The target is the ligand-binding protein SH3 from the Burkholderia cepacia complex.

Target sequence: MNYVVTKPHRSEYPNPIRLNKGDPFVIGEKDQGPEGWDNWFFCTAPGQAGGWVPLQVIERLADGTGRALEDYTARELDVDAGETLIGFRILNGWVWCERLSCDDAGWVPLRNLEADGE

Starting antibody Fv (VH and VL, each numbered sequentially): VH: EVQLVESGGGLVQPGGSLRLSCAASGFTSSSKIDNWVRQAPGKGLEWVSYISYSSSTIYYADSVKGRFTISRDNAKNSLYLQMNSLRAEDTAVYYCAREGLFVVGTYFSRSLLYWGQGTLVTVSS VL: DIVMTQSPLSLPVTPGEPASISCRSSQSYSLLGGARIYDWYLQKPGQSPQLLIYLISNNFSGVPDRFSGSGSGTDFTLKISRVEAEDVGVYYCMQSRFTYTFGQGTRLEIK

Predicted starting complex, target first:
Amino acid sequence: MNYVVTKPHRSEYPNPIRLNKGDPFVIGEKDQGPEGWDNWFFCTAPGQAGGWVPLQVIERLADGTGRALEDYTARELDVDAGETLIGFRILNGWVWCERLSCDDAGWVPLRNLEADGE
Amino acid sequence: EVQLVESGGGLVQPGGSLRLSCAASGFTSSSKIDNWVRQAPGKGLEWVSYISYSSSTIYYADSVKGRFTISRDNAKNSLYLQMNSLRAEDTAVYYCAREGLFVVGTYFSRSLLYWGQGTLVTVSS
Amino acid sequence: DIVMTQSPLSLPVTPGEPASISCRSSQSYSLLGGARIYDWYLQKPGQSPQLLIYLISNNFSGVPDRFSGSGSGTDFTLKISRVEAEDVGVYYCMQSRFTYTFGQGTRLEIK
């Protein structure tokens, strides 16, 4: 999906959590995010600062810990108003976007984007 | 039903120019015709160019970059391809196509859903 | 640049028998959405291409259940459980990260 950035976004987490499929982590508090899309959990993994992980990536194990269902990163994309992006996936109010003409990618809040076309 | 119709194909000498047009017809007006794809005789499909609805995002295949210009007129529901400095390897049937948006769970598709019947461009001495 | 490689390029099949077409991408995409940006298209004789399968494994509307798509990483497969005469044509895989890249095509014929 093609997007135009309507409001700038800046990353708040310089060391975003990175998980490979099958990686263990501790599941922490649930985010009190926007209506209908508040299924983010603050998780901690061995050797990493914590980060927000979407419910769709979390397998809750019997002992209450988590296991990654897929590869994931909490990396956000710094964007300015008027930039064009290609969105590949939407999770809980955030869109995984890539910048045109380069290999820069990350999460951008959906509310900072407008679909280009309709 | 949406129907896409290409026009402007023909015979041209190497180094010549042609302008292709694509118009959507049907009761559902669609100005989202956004891609050109070509097929050389007896060969496979080759994507040529993309333009976004606002015209702010434009891509070209490396084989046509600098020679072809995609444009659109949203008021006329029309897509254009200006082809300059034509070469024999540009000989093909040219299709216009419209992206379809499909959402499966949390994933977006960028699929080429509607295709025209094509217009033939022949580049020959 | 990304290259999509299909195998086989020619596929003669007896009606009622299964068929399988492989597609390989020269590059693996990032996980979070790019890994699923693969389609299959069918071009029947004398016709324009038509969408068959999107996002690896989702049949487009009106596509029979005998068609199925699967894959992960760089390897993708289209299967036809029982080939019918109407399945004749050229099958293309395609990737859609930033631009579109088609495979070379696989010509399916009845023998």

Every structure and binding outcome here is computed, and none is measured.

## Design 1: VL F98K

The starting binder cannot be placed reliably on the target, so VL F98, in CDR-L3, has no contacts to assign. For binding to the target, F98K is predicted to be beneficial, and this design becomes the current lead.

The lysine forms a salt bridge with target D103, hydrogen-bonds to the backbone of R99, L100 and C102, and lies against I86, E98 and L100. An acidic site lined with backbone carbonyls probably suits its amine better than a phenyl ring.

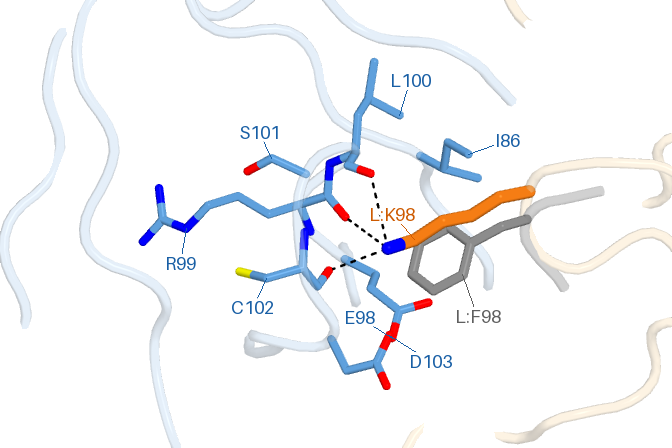
VL F98K by target I86, E98 and the R99–D103 loop, with the old side chain gray, the new one orange and target residues blue. Only one of the repeated predictions is pictured each time, with dashes for its possible hydrogen bonds; the description keeps to bonds found in a majority of the models.

## Design 2: VH Y107R

VH Y107, in CDR-H3, rests against target R89. Applied to this binder, Y107R is predicted to be strongly detrimental, and the current lead stays.

The complex no longer has a reliable placement. An aromatic ring is a good partner for arginine, whereas a second arginine may repel it.

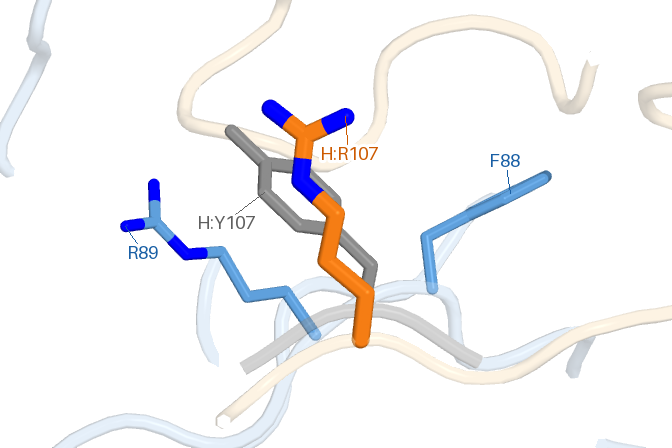
VH Y107R near target F88 and R89.

## Design 3: VH F108V

VH F108, in CDR-H3, contacts target M1 and the G87–I90 strand, and makes a backbone-to-backbone hydrogen bond with F88. Carrying F108V, the binder is expected to be weaker than the current lead, so the substitution is dropped.

Valine keeps that bond and touches M1 and I90, but loses the packing against G87, F88 and R89. New contacts from VH T57 to target T84 and VH R110 to target M1 do not compensate. Valine is probably too small to cover this surface.

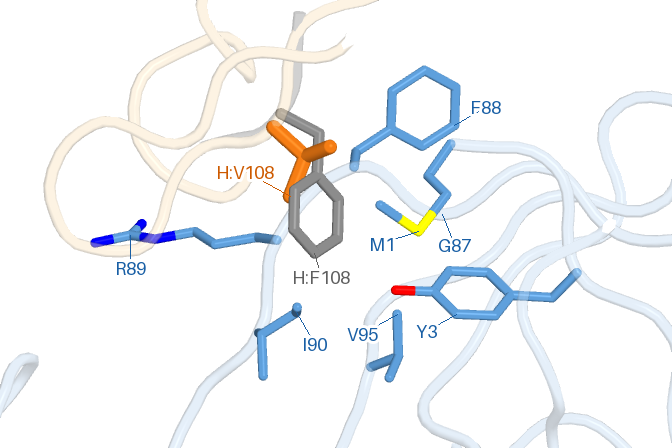
VH F108V beside target M1 and G87–I90.

## Design 4: VH Y107Q

Glutamine now replaces VH Y107, the ring lying against target R89. The prediction is that Y107Q leaves the binder holding the target less tightly, and it is not kept.

Again the binding mode is uncertain. Glutamine is neutral, so repulsion alone cannot explain both results here, and the missing ring is the likely shared cause.

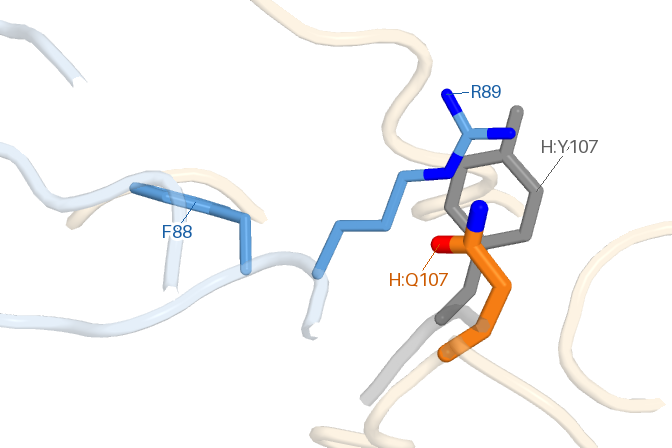
VH Y107Q near target F88 and R89.

## Design 5: VL L31K

VL L31, in CDR-L1, sits against target F88 and W96. Predicted binding is diminished by L31K, and leucine stays.

The lysine makes no persistent contact with the target. This aromatic patch appears to prefer a compact hydrophobic group to a charged one that is costly to bury.

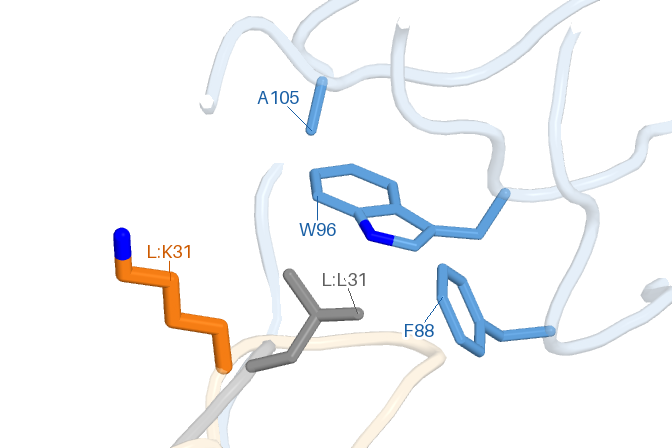
VL L31K near target F88, W96 and A105.

## Design 6: VL R97S

VL R97, in CDR-L3, forms salt bridges with target E98 and D103 and leans on F88. With R97S, the modelled binder is likely far looser than the current lead, which stands.

No dependable complex emerges. Serine has neither the charge nor the reach of arginine, which suggests that engaging the acidic pair helps anchor the binder.

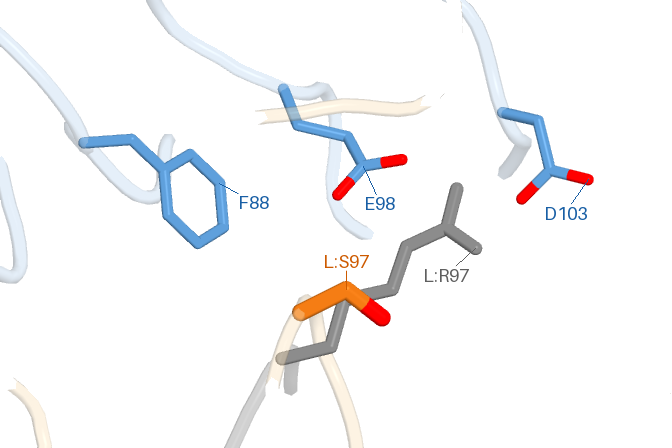
VL R97S near target F88, E98 and D103.

## Design 7: VL G34I

VL G34, in CDR-L1, only grazes target R89. For binding to the target, G34I is predicted to be roughly neutral, and it is not carried forward.

Isoleucine reaches target F88 and W96. VL S30 gains a hydrogen bond to target D71 and VL L31 gains contacts with D71 and Y72, while VL Y29 loses its hydrogen bond to target E98. These gains and losses may cancel.

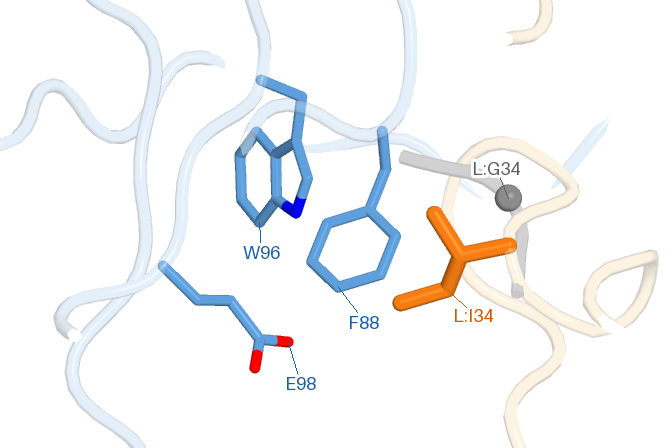
VL G34I near target F88, W96 and E98.

## Design 8: VH R110I

VH R110, in CDR-H3, makes only glancing contact with target M1 and I86. In this binder, I110 is predicted to be highly detrimental, so R110I is set aside.

The binder's position becomes uncertain. Such light contacts do not explain so large a loss; the arginine may support the loop's shape or complement the target's overall negative charge.

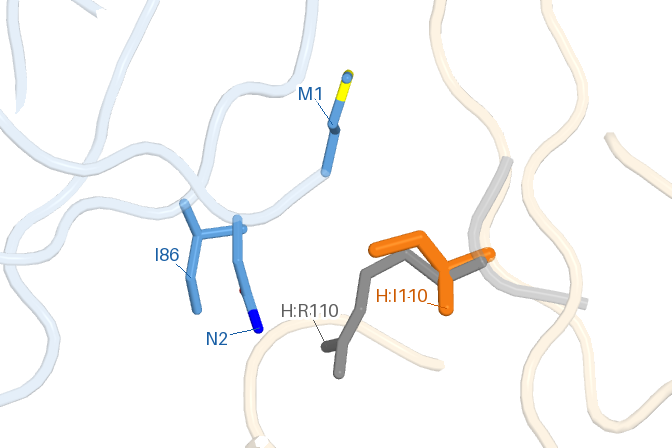
VH R110I near target M1, N2 and I86.

## Design 9: VH F108W

Tryptophan replaces VH F108, which covers target M1 and G87–I90 and pairs with the F88 backbone. Carrying F108W, the binder is expected to be weaker than the current lead, and phenylalanine remains.

There is no trustworthy placement to inspect. With valine also unfavorable, the site seems selective for size, and the larger indole may disturb the backbone pairing.

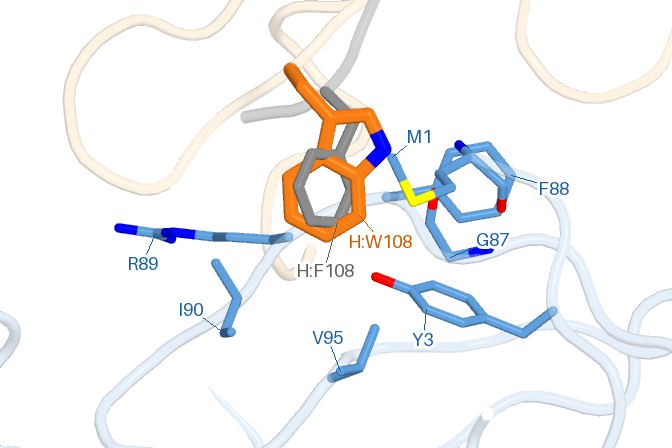
VH F108W beside target M1 and G87–I90.

## Design 10: VH Y53G

VH Y53, in CDR-H2, touches G117 in the target's C-terminal tail. In the prediction, Y53G leaves the binder holding the target more tightly. This design becomes the current lead, carrying VL F98K as well.

The glycine backbone hydrogen-bonds to target D116, while VH S56 loses its bond to that residue. VH I33 gains contacts with target N2 and G117, and VH R110 settles against I86. Removing the ring probably lets the tail approach the loop more closely.

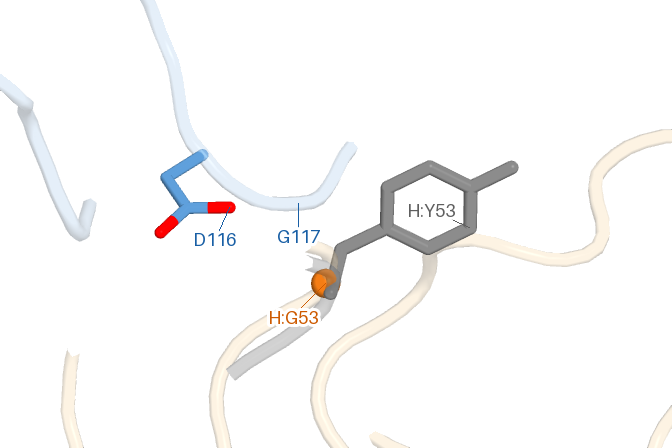
VH Y53G beside target D116 and G117.

## Design 11: VH R110K

VH R110 now rests on target I86, and lysine preserves its charge. Computed binding is sharply diminished by R110K, which is discarded.

The lysine merely brushes target N2. VH I33 loses target N2 and G117, and VH G53 loses its bond to D116. New hydrogen bonds, including VH K32 to the target G117 backbone and VH S56 to D116, do not make up for this. Charge alone seems insufficient; arginine's length or flat guanidinium group may matter.

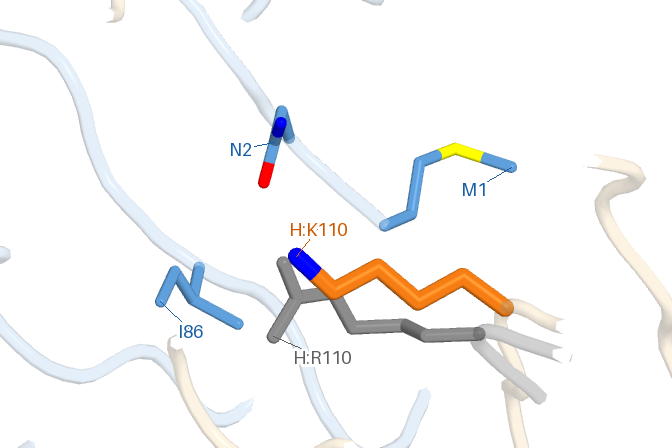
VH R110K near target M1, N2 and I86.

## Design 12: VL K98Y

In the current lead, VL K98 forms salt bridges with target E98 and D103 and hydrogen-bonds to the R99 and C102 backbone. The K98Y variant is modelled as likely looser, so lysine is retained.

Tyrosine hydrogen-bonds to target E98 and contacts E98 and L100, but the salt bridges and backbone bonds disappear. As with the original phenylalanine, a ring seems a poor substitute for a cation here.

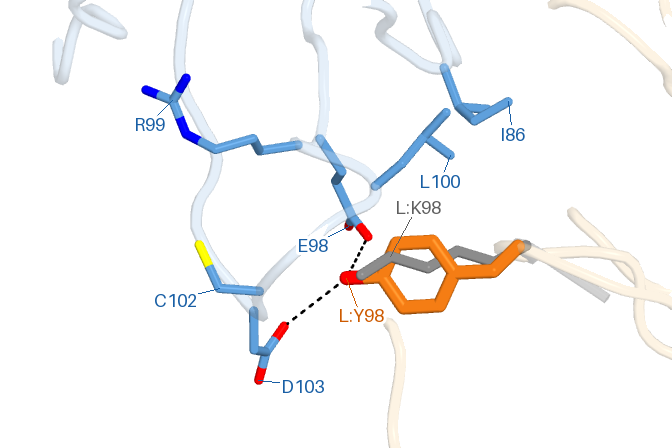
VL K98Y beside target E98, L100 and D103.

## Design 13: VH R110F

Phenylalanine replaces VH R110, the neighbor of target I86. For binding to the target, R110F is predicted to be severely detrimental, and the current lead is unchanged.

The complex cannot be modelled with confidence. Branched, cationic and aromatic replacements all fare badly, pointing to something specific to arginine that its few contacts do not reveal.

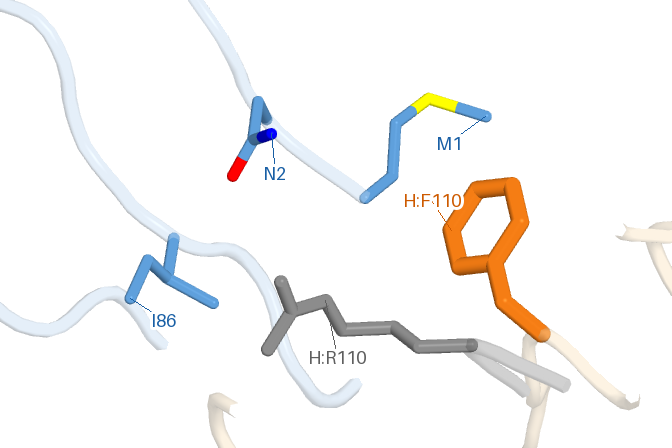
VH R110F near target M1, N2 and I86.

## Design 14: VH Y59L

VH Y59, in CDR-H2, lies against target L100 and hydrogen-bonds to its backbone. Applied to this binder, Y59L is predicted to be beneficial. It joins VL F98K and VH Y53G in the current lead.

Leucine keeps the L100 contact without the hydrogen bond, and VH S52 gains a contact with target N2. The smaller hydrophobic side chain may let CDR-H2 seat better, though the contacts say little about why.

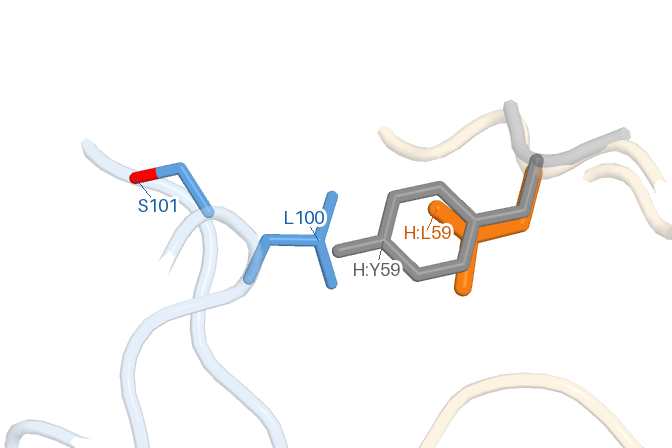
VH Y59L beside target L100 and S101.

## Design 15: VL G33N

VL G33, in CDR-L1, has no lasting contact with the target. Carrying G33N, the binder is expected to be about as strong as the current lead, which is kept.

Asparagine meets target Y72, W96 and W107, and VL L32 reaches T73. However, VL L31 loses target D71 and Y72, and VL R97 loses F88. The interface appears to trade one set of contacts for another.

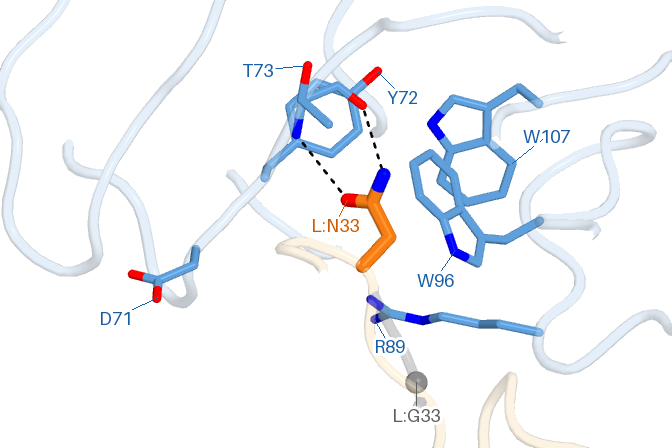
VL G33N near target Y72, W96 and W107, with the old binder laid onto the new pose.

## Design 16: VL G34S

VL G34 makes no consistent target contact in the current lead. By prediction, G34S leaves the binder holding the target about as tightly, and it is not adopted.

Serine skims target F88 and E98. VH G53 gains a backbone-to-backbone bond with target D116, while VH L59 loses L100. Together with the isoleucine result, this suggests a tolerant position that contributes little.

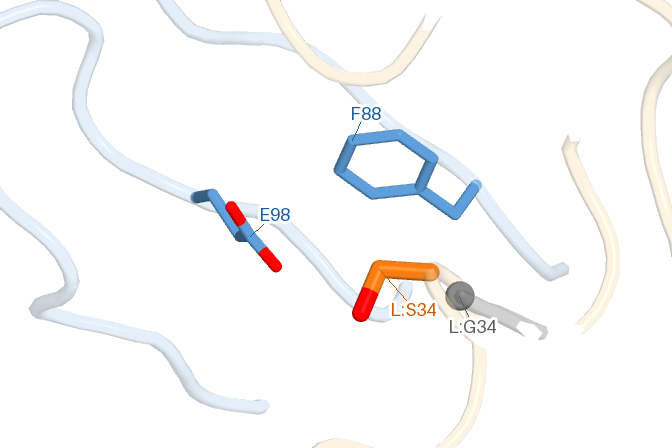
VL G34S near target F88 and E98.

## The resulting binder

The best design overall is design 14, with VL F98K, VH Y53G and VH Y59L. It is predicted to bind far better than the starting binder, with moderate confidence in the modelled interface.

Final sequence: VH: EVQLVESGGGLVQPGGSLRLSCAASGFTSSSKIDNWVRQAPGKGLEWVSYISGSSSTILYADSVKGRFTISRDNAKNSLYLQMNSLRAEDTAVYYCAREGLFVVGTYFSRSLLYWGQGTLVTVSS VL: DIVMTQSPLSLPVTPGEPASISCRSSQSYSLLGGARIYDWYLQKPGQSPQLLIYLISNNFSGVPDRFSGSGSGTDFTLKISRVEAEDVGVYYCMQSRKTYTFGQGTRLEIK

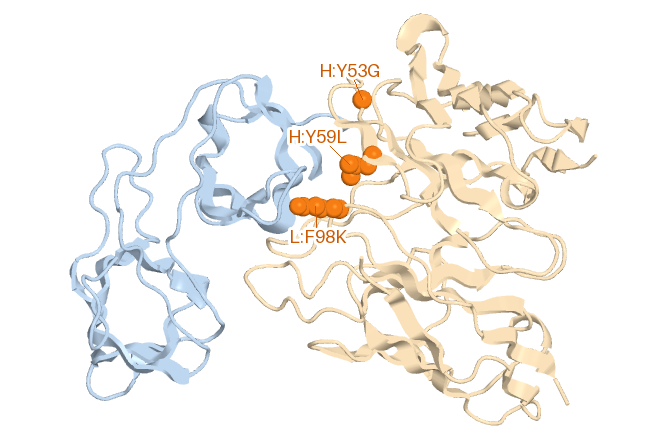
The whole final complex, with the target pale blue, the binder pale orange and side chains that differ from the start as orange spheres.

## What the predictions favor

At target E98 and D103, the predictions favor long, positive side chains: VL R97 and VL K98, the latter also bonding to the neighboring loop backbone. Along target G87–I90, they favor backbone pairing by VH T106 and VH F108, with a phenyl ring at VH 108 and tyrosine at VH 107 against target R89. VH 110, beside target I86, is best left as arginine.

The target's aromatic patch of Y72, F88, W96 and W107 is met by hydrophobic VL L31, L32 and I37, though only L31 is tested. In CDR-H2, glycine at VH 53 suits the target's tail at D116, and leucine at VH 59 suits target L100.

The changes to avoid are removing the charge at VL 97 or 98, placing lysine at VL 31, losing the ring at VH 107, resizing VH 108, and replacing VH R110, even with lysine. Added side chains at VL 33 and 34 rearrange contacts without a predicted gain.